Picture an arginine on a loop, its long, positively charged side chain available to any passing acid. It belongs to our target, a DUF3617 family protein from Alphaproteobacteria. Every structure and outcome here is computed, with nothing measured at the bench.

The target: MLFTLTVLAAAGLSPPNEPLAGQLRAAIWSDLQLNTLIGNGNLLGSLWYNAGQVDAKAPDLHILDMACSNNREGHRCSFTLLRDGGPRMAFNEVAPDRLACKAQFVRREQSGEWIVKHRPPRGSGHTRTDMKCKAVSAS

Our starting minibinder, 80 residues long: MKKKKYYYVGNVKGKTPEEAEIFLKNLRFTAEDVLEDDDSDEFSRETAKFILENFDLVKDKFREAVETGLPSGFVFVYAQ

This is the structural model for those sequences.
Amino acid sequence: MLFTLTVLAAAGLSPPNEPLAGQLRAAIWSDLQLNTLIGNGNLLGSLWYNAGQVDAKAPDLHILDMACSNNREGHRCSFTLLRDGGPRMAFNEVAPDRLACKAQFVRREQSGEWIVKHRPPRGSGHTRTDMKCKAVSAS
Amino acid sequence: MKKKKYYYVGNVKGKTPEEAEIFLKNLRFTAEDVLEDDDSDEFSRETAKFILENFDLVKDKFREAVETGLPSGFVFVYAQ
Repeated sequence: MLFTLTVLAAAGLSPPNEPLAGQLRAAIWSDLQLNTLIGNGNLLGSLWYNAGQVDAKAPDLHILDMACSNNREGHRCSFTLLRDGGPRMAFNEVAPDRLACKAQFVRREQSGEWIVKHRPPRGSGHTRTDMKCKAVSAS
Repeated sequence: MKKKKYYYVGNVKGKTPEEAEIFLKNLRFTAEDVLEDDDSDEFSRETAKFILENFDLVKDKFREAVETGLPSGFVFVYAQ
């Protein structure tokens, strides 16, 4: 088992190989960008992502600690979103710099690319992301 | 009131008024979904409750921010 897997082995998670990891990271970035544009359900991820886009001193944004399990739909993964630098607060409110996230990834039917799973829209709205994030207590 | 609590409701950067209306519709649905989902975190649940209880105010502030153009693009809303 790989170095980070032993911590996650009880959940059946393992780090994806680099070609897959790159595709899944691209799917995560696309989902965060889409959420910023249309509001697809990840409010905390939207705050994290936008706080990293503020000003000319943009901080480094990272996706870390990805670990996945396979299922019939594709990959179910956990990962960490980290903002290195940038504001810890926005308009006198704490802007979290570290999120623990989970998401289901599926293949888009037309292109075969990996995307974050979206749930059917509620009413006449847009589809909603399966990505869920929680703020991690920072130092 | 000693301290006002501001709630993050979205970003207006790069949005047209039409895109802002799409975002606001989805924001209401998102807030409903957060409250129906047992796995939602406390930050998201608190924000969702505020959005639903104050949706007219949230819409007004978001639309104003689109028209005025906020430097950061961030929209925070508070209730008195």

That arginine is the target's Arg128, and its loop faces the binder's first helix. Elsewhere, the target offers a helical surface around Leu43 and Leu47, and a patch running from Ala90 to Glu93. The residues that change are always the binder's, and the partners they touch are always the target's.

## Mutant 1

We begin with Phe23 to Tyr and Asp33 to Glu, both in the first helix. Phe23 rests against the target's Ile38 and Gly39, while Asp33 forms salt bridges with Arg122 and Arg128.

Judged against the starting design, the predicted hold is firmer, so this becomes the running best. Tyr23 keeps the same neighbours, and Glu33 keeps Arg128 while trading Arg122 for Arg119. The longer acid may reach the arginines more comfortably, though either mutation could be responsible.

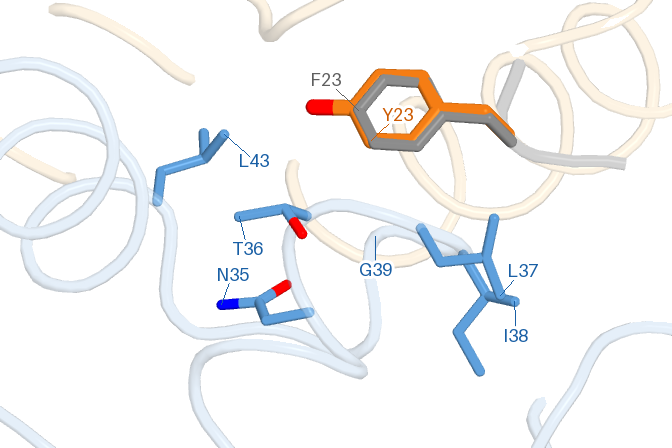
Phe23 to Tyr beside the target's Ile38 and Gly39, with the old side chain gray, the new one orange and target residues blue. Only one of the repeated predictions is pictured each time, with dashes for its possible hydrogen bonds; the description keeps to bonds found in a majority of the models.

## Mutant 2

In the same helix, take Lys25 to Arg, Leu27 to Val and Phe29 to Pro. Lys25 hydrogen-bonds to the target's Ser124, Leu27 grazes Gly39 and Leu43, and Phe29 lies against Arg122, Gly123 and Gly125.

I'd call this a predicted loser for binding, and we leave it behind. No reliable bound arrangement emerges. Proline lacks a backbone amide hydrogen, so it may disrupt the helix as well as remove the aromatic ring.

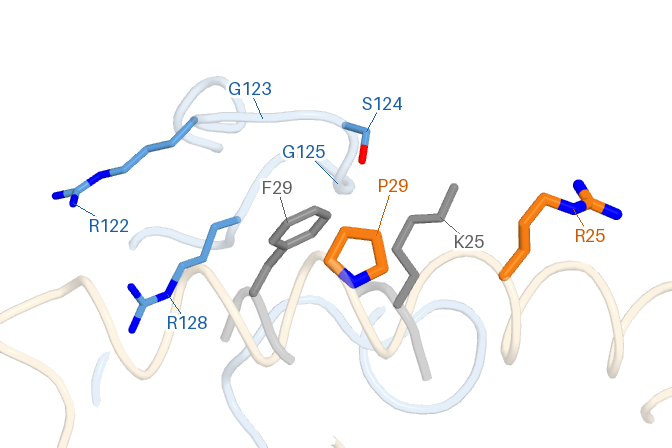
Phe29 to Pro and Lys25 to Arg near the target's Arg122 through Gly125.

## Mutant 3

Next come Phe43 to Glu, in the second helix, and Phe76 to Leu, in the second strand. Phe43 contacts the target's Leu44 and Leu47, and Phe76 meets Ala90 and Phe91.

In the modelled complex, this change greatly reduces affinity, and we drop it. The binder's placement becomes uncertain. A charge among leucines is probably costly, and Leu76 may cover less surface than the ring.

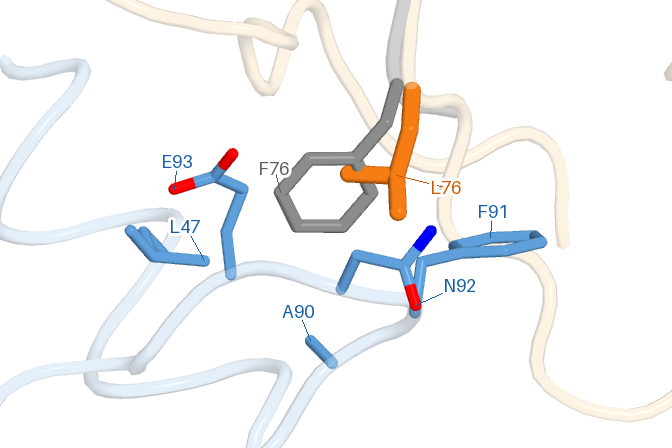
Phe76 to Leu, overlaid on the earlier pose, near the target's Ala90 and Phe91.

## Mutant 4

Now consider Thr30 to Ser and Glu33 to Asp. Thr30, in the first helix, hydrogen-bonds to the target's Gly39 backbone and touches Gly41 and Leu43. Glu33 pairs with Arg119 and Arg128.

Adding these mutations should weaken binding, so neither stays. Ser30 bonds to the Gly41 backbone instead and loses Leu43, while Asp33 retains only Arg128. Both side chains may be too small to fit as snugly.

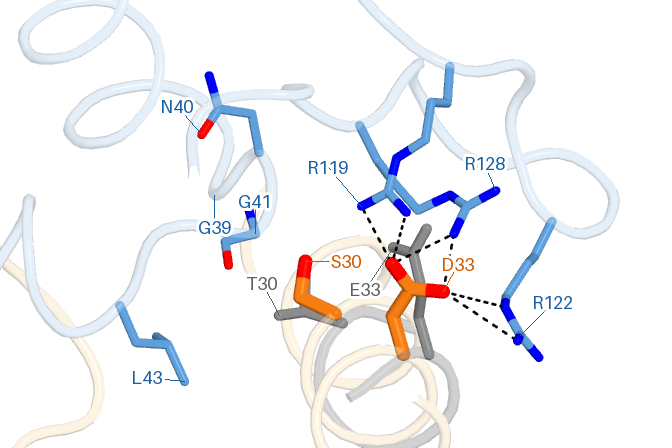
Thr30 to Ser and Glu33 to Asp, with the target's Gly41, Leu43, Arg119 and Arg128.

## Mutant 5

Here we have Tyr6 to Asp, Glu33 to Asn and Glu36 to Ala. Tyr6, in a loop, makes a backbone hydrogen bond with the target's Glu93. On the first helix, Glu33 pairs with Arg119 and Arg128, and Glu36 with Arg122.

Against the running best, the computed hold is far looser, and we move on. There is no trustworthy pose, but I suspect electrostatics: acids vanish beside the target's arginines, and one appears near its glutamate.

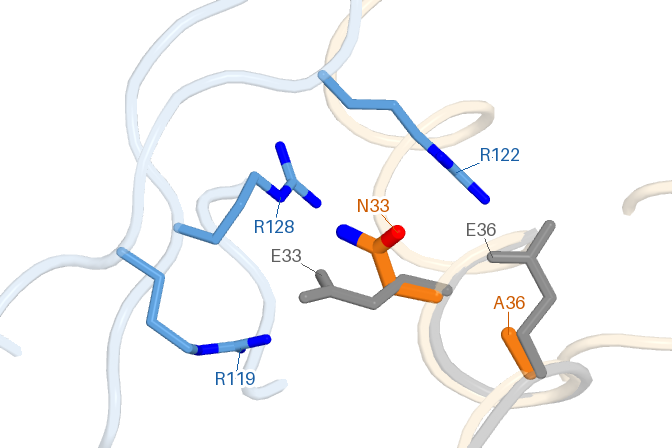
Glu33 to Asn and Glu36 to Ala, overlaid on the earlier pose, with the target's Arg119, Arg122 and Arg128.

## Mutant 6

On the strands, try Tyr8 to Phe and Phe76 to Ile. Tyr8 hydrogen-bonds to the target's Ser46 and Asn50 and leans on Leu47. Phe76 covers Ala90 and Phe91.

I'd expect this pair to be a loser for binding, so it goes. Phe8 touches Leu47 and Asn50 without hydrogen bonds, and Ile76 only skims Ala90. The binder also loses contact with the target's Lys134 and Ala51. The missing hydroxyl and the missing ring could each contribute.

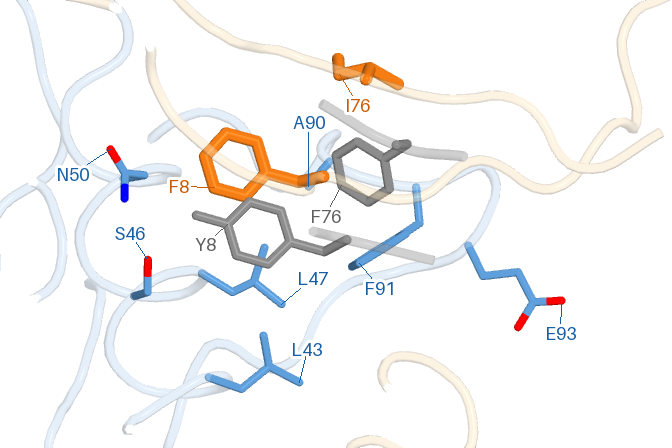
Tyr8 to Phe and Phe76 to Ile, with the target's Ser46, Asn50, Ala90 and Phe91.

## Mutant 7

This mutant combines Phe29 to Ile, Glu32 to Ser and Asp41 to Arg. Phe29 lies along the target's arginine-bearing loop, where nearby Glu32 pairs with Arg122. Asp41, in a binder loop, touches Lys134.

For the complex, this is predicted to reduce affinity sharply, and we discard it. No dependable pose remains. Plausibly, the grip around Arg122 loosens while the new arginine repels Lys134.

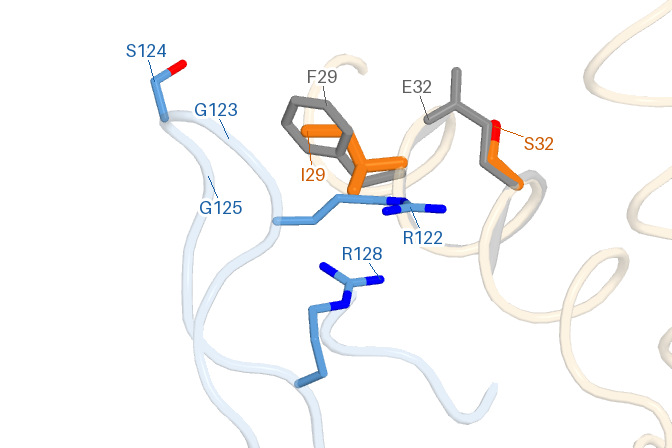
Phe29 to Ile and Glu32 to Ser, overlaid on the earlier pose, by the target's Arg122 and Gly125.

## Mutant 8

What about Thr30 to Val with Phe43 to Tyr? Thr30 bonds to the target's Gly39 backbone, and Phe43 sits on Leu44 and Leu47.

These mutations should make binding weaker, so the running best stands. The contacts are too uncertain to read. Valine keeps threonine's shape without its hydroxyl, while tyrosine brings a hydroxyl toward leucines, so polarity may be misplaced at either site.

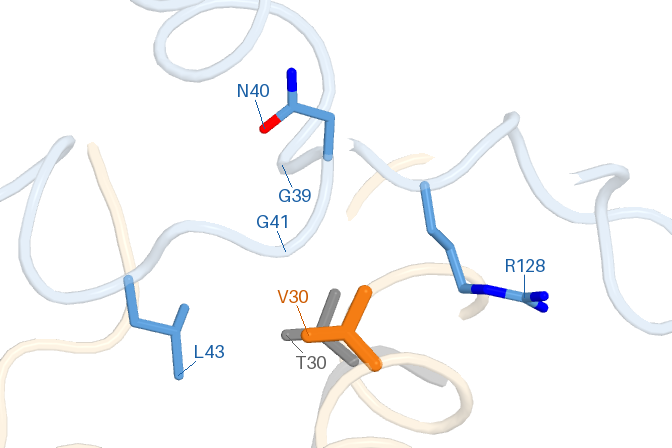
Thr30 to Val beside the target's Gly39, Gly41 and Leu43.

## Mutant 9

Now we pair Thr30 to Leu with Glu33 to Gln. The old residues meet the target's Gly39 backbone and its Arg119 and Arg128, respectively.

Compared with the running best, the modelled hold is much looser, and neither mutation survives. The binder finds no convincing placement. Leucine's side chain cannot hydrogen-bond and glutamine cannot form a salt bridge, which may together explain the loss.

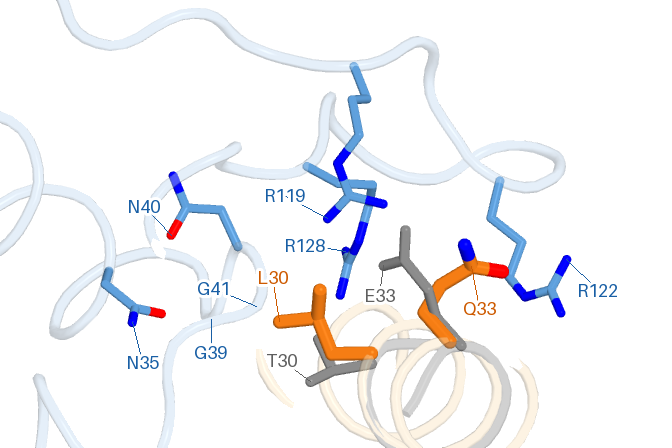
Thr30 to Leu and Glu33 to Gln, overlaid on the earlier pose, near the target's Gly39, Arg119 and Arg128.

## Mutant 10

Take Lys4 to Tyr and Phe29 to Ser. Lys4, in a loop, just brushes the target's Glu93, whereas Phe29 rests on Arg122, Gly123 and Gly125.

I'd call this a heavy loser for predicted binding, and we set it aside. Without a credible pose, I can only infer that serine is too small to replace the ring. Tyr4 may contribute too.

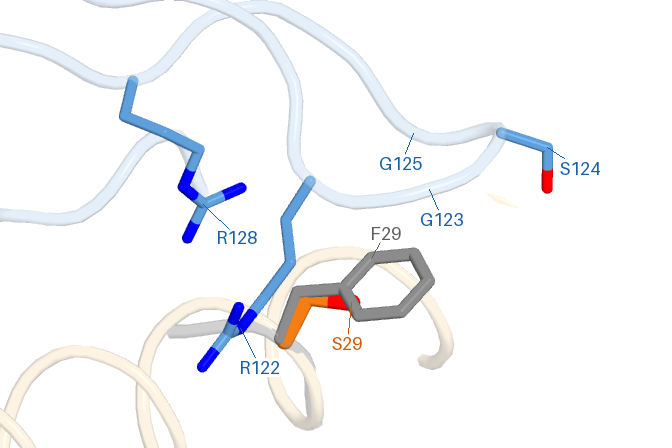
Phe29 to Ser, overlaid on the earlier pose, against the target's Arg122 through Gly125.

## Mutant 11

Then come Lys5 to Met and Phe29 to Lys. Lys5, also in a loop, scarcely reaches the target's Glu93, and Phe29 has those same partners around Arg122.

In the computed complex, this change strongly reduces affinity, so we pass on it. The bound arrangement is again unclear. Lysine offers no flat face, and its charge is probably unwelcome among arginines.

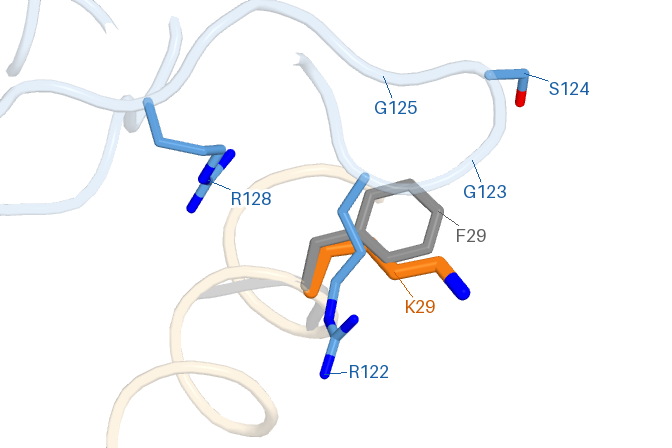
Phe29 to Lys, overlaid on the earlier pose, near the target's Arg122 and Arg128.

## Mutant 12

Consider Lys25 to Glu, Thr30 to Asn and Phe74 to Leu. Lys25 bonds to the target's Ser124, and Thr30 to its Gly39 backbone. Phe74, on the second strand, contacts Asn50 and Ala51.

Adding these should make binding far tighter, and all three enter the running best. Glu25 has no lasting partner, Leu74 keeps the ring's neighbours, and Asn30 retains the Gly39 bond while nestling against Asn40 and Gly41.

Elsewhere, the binder's Tyr8 gains Leu43 but loses its bond to Asn50, and its Asn11 gains Thr36. The target's Arg119 switches from the binder's Glu33 to Asp37, and the binder's Glu32 releases Arg122. Asparagine may suit this exposed backbone, and Glu25 the positive surroundings, but neither is tested alone.

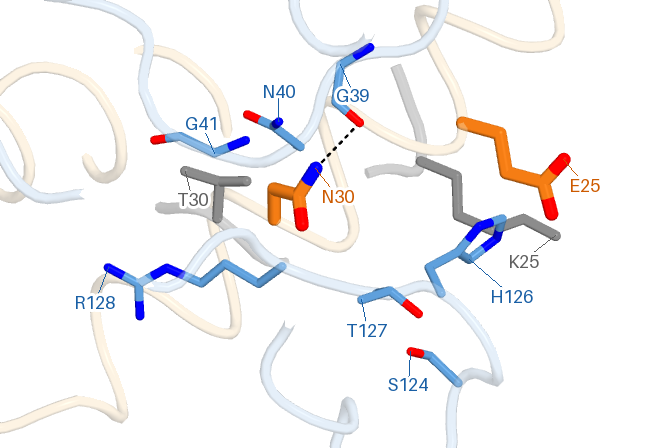
Thr30 to Asn and Lys25 to Glu, with the target's Gly39, Asn40, Gly41 and Ser124.

## Mutant 13

Next are Lys5 to Leu and Phe43 to Val. Lys5 grazes the target's Glu93, and Phe43 now rests on Leu44.

Judged against the running best, the predicted hold is far looser, so we keep neither. Leu5 still grazes Glu93, but Val43 hardly reaches Leu44 and Ala135. The binder also loses its backbone bond to Glu93 and salt bridges to Arg119 and Lys132. Perhaps a smaller side chain at 43 unsettles the wider interface.

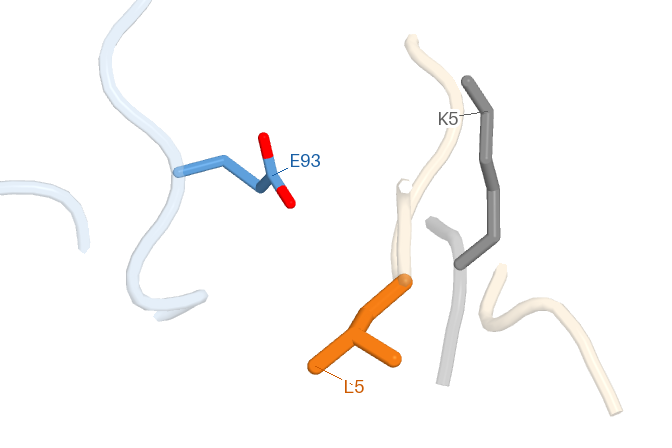
Lys5 to Leu beside the target's Glu93.

## Mutant 14

Now try Glu33 to Arg and Ser40 to Thr. Glu33 currently touches the target's Pro121 and bonds to the Arg122 backbone. Ser40, in a loop, lightly contacts Arg128 and Lys132.

I'd call this a big predicted loser for binding, and it is dropped. No pose is secure, but repulsion between Arg33 and the target's arginines seems a likely cause.

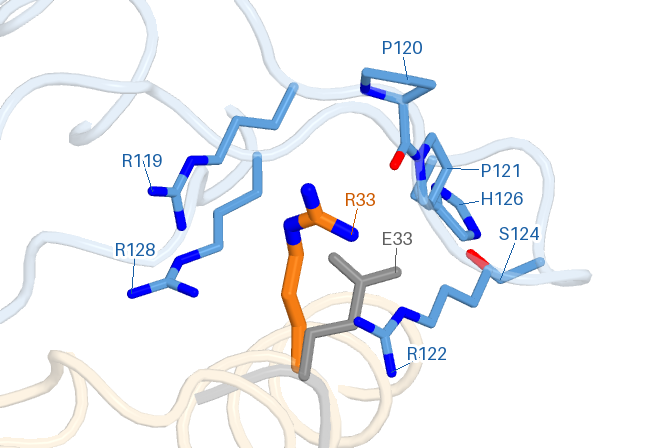
Glu33 to Arg, overlaid on the earlier pose, among the target's Arg119, Arg122 and Arg128.

## Mutant 15

Here Glu19 to Ile accompanies Ser40 to Thr. Glu19, in the first helix, has no consistent target contact, and Ser40 brushes Arg128 and Lys132.

For the modelled complex, this change enhances affinity, and both mutations carry forward. Ile19 settles against the target's Leu37, while Thr40 has no stable partner. The binder's Asn30 gains a bond to the Thr127 backbone, its Asp39 pairs with Lys102 and its Phe43 regains Leu47, although its Asp37 loses Arg119.

The new hydrophobic contact plausibly helps. Thr40 is tolerated here, which points toward Arg33 as the previous mutant's problem.

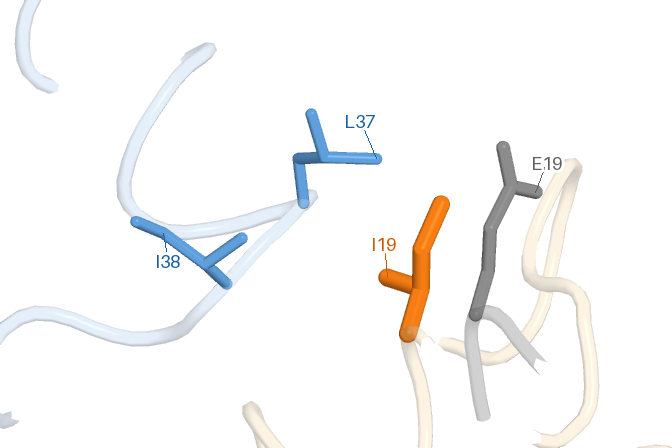
Glu19 to Ile beside the target's Leu37 and Ile38.

## Mutant 16

We turn to Asn11 to Ile and Thr47 to Ser. Asn11, on the first strand, touches the target's Thr36 and Asn50. Thr47, in the second helix, skims Leu43.

Adding this pair should tighten binding, and it joins the running best. Ile11 keeps only Asn50, and Ser47 still skims Leu43. These contacts don't explain the gain.

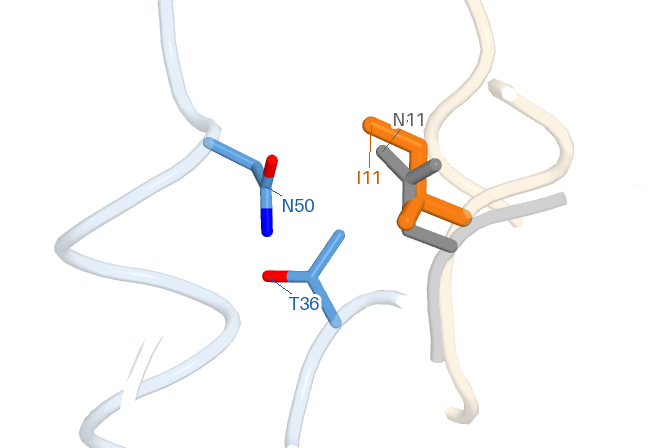
Asn11 to Ile with the target's Thr36 and Asn50.

## Mutant 17

Take Tyr8 to Leu and Glu36 to His. Tyr8 lies across the target's Leu43, Ser46 and Leu47, hydrogen-bonding to Ser46. Glu36 now has no regular partner.

Against the running best, the expected hold is far looser, so neither is kept. Leu8 reaches only Leu47, and His36 stays unengaged. The binder's Tyr6 loses its bond to Glu93, its Leu27 leaves Leu43 and its Leu74 leaves Asn50. Together with the Phe8 mutant, this suggests that tyrosine's ring and hydroxyl both help seat the binder.

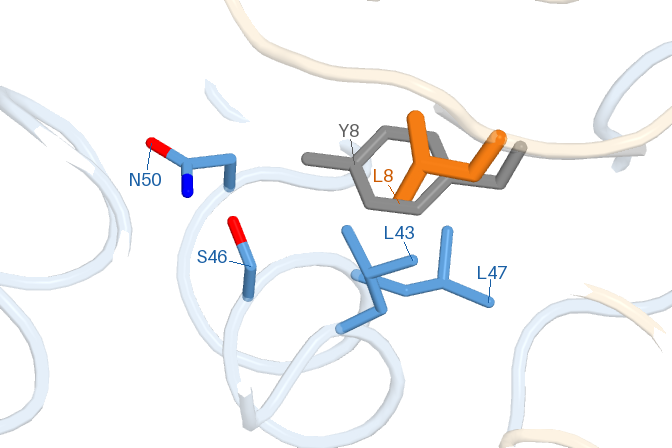
Tyr8 to Leu against the target's Leu43, Ser46, Leu47 and Asn50.

## What this target wants

The best design overall is mutant 16, predicted to bind far better than the start. It carries Asn11 to Ile, Glu19 to Ile, Phe23 to Tyr, Lys25 to Glu, Thr30 to Asn, Asp33 to Glu, Ser40 to Thr, Thr47 to Ser and Phe74 to Leu.

Its sequence: MKKKKYYYVGIVKGKTPEIAEIYLENLRFNAEEVLEDDDTDEFSRESAKFILENFDLVKDKFREAVETGLPSGLVFVYAQ

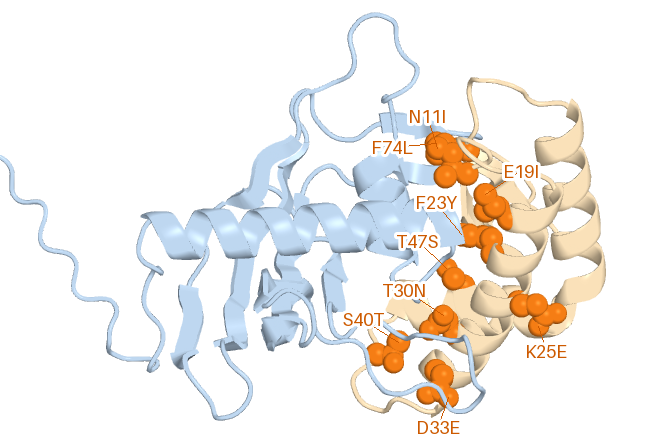
The whole final complex, with the target pale blue, the binder pale orange and side chains that differ from the start as orange spheres.

Because the mutations come in groups, the lessons for single positions are inferences. The predictions favor aromatic anchors on the binder: Tyr8 across the target's Leu43, Ser46 and Leu47, Phe43 on its leucine cluster, Phe76 on Ala90 and Phe91, and Phe29 against the arginine-bearing loop, where it ends up on His126. They also favor a hydrophobic Ile19 beside the target's Leu37, and accept leucine in place of the ring at binder position 74.

At binder position 30, they favor a compact hydrogen-bonding side chain, with asparagine ultimately reaching the target's Thr127 backbone. Facing the target's Arg128 and Lys132, they favor acids, namely the binder's Glu33, Asp37 and Asp39.

The changes they disfavor are replacing those aromatic anchors, putting a purely hydrophobic side chain at 30, and neutralizing or reversing the charge at 33, right beside the arginine where we began.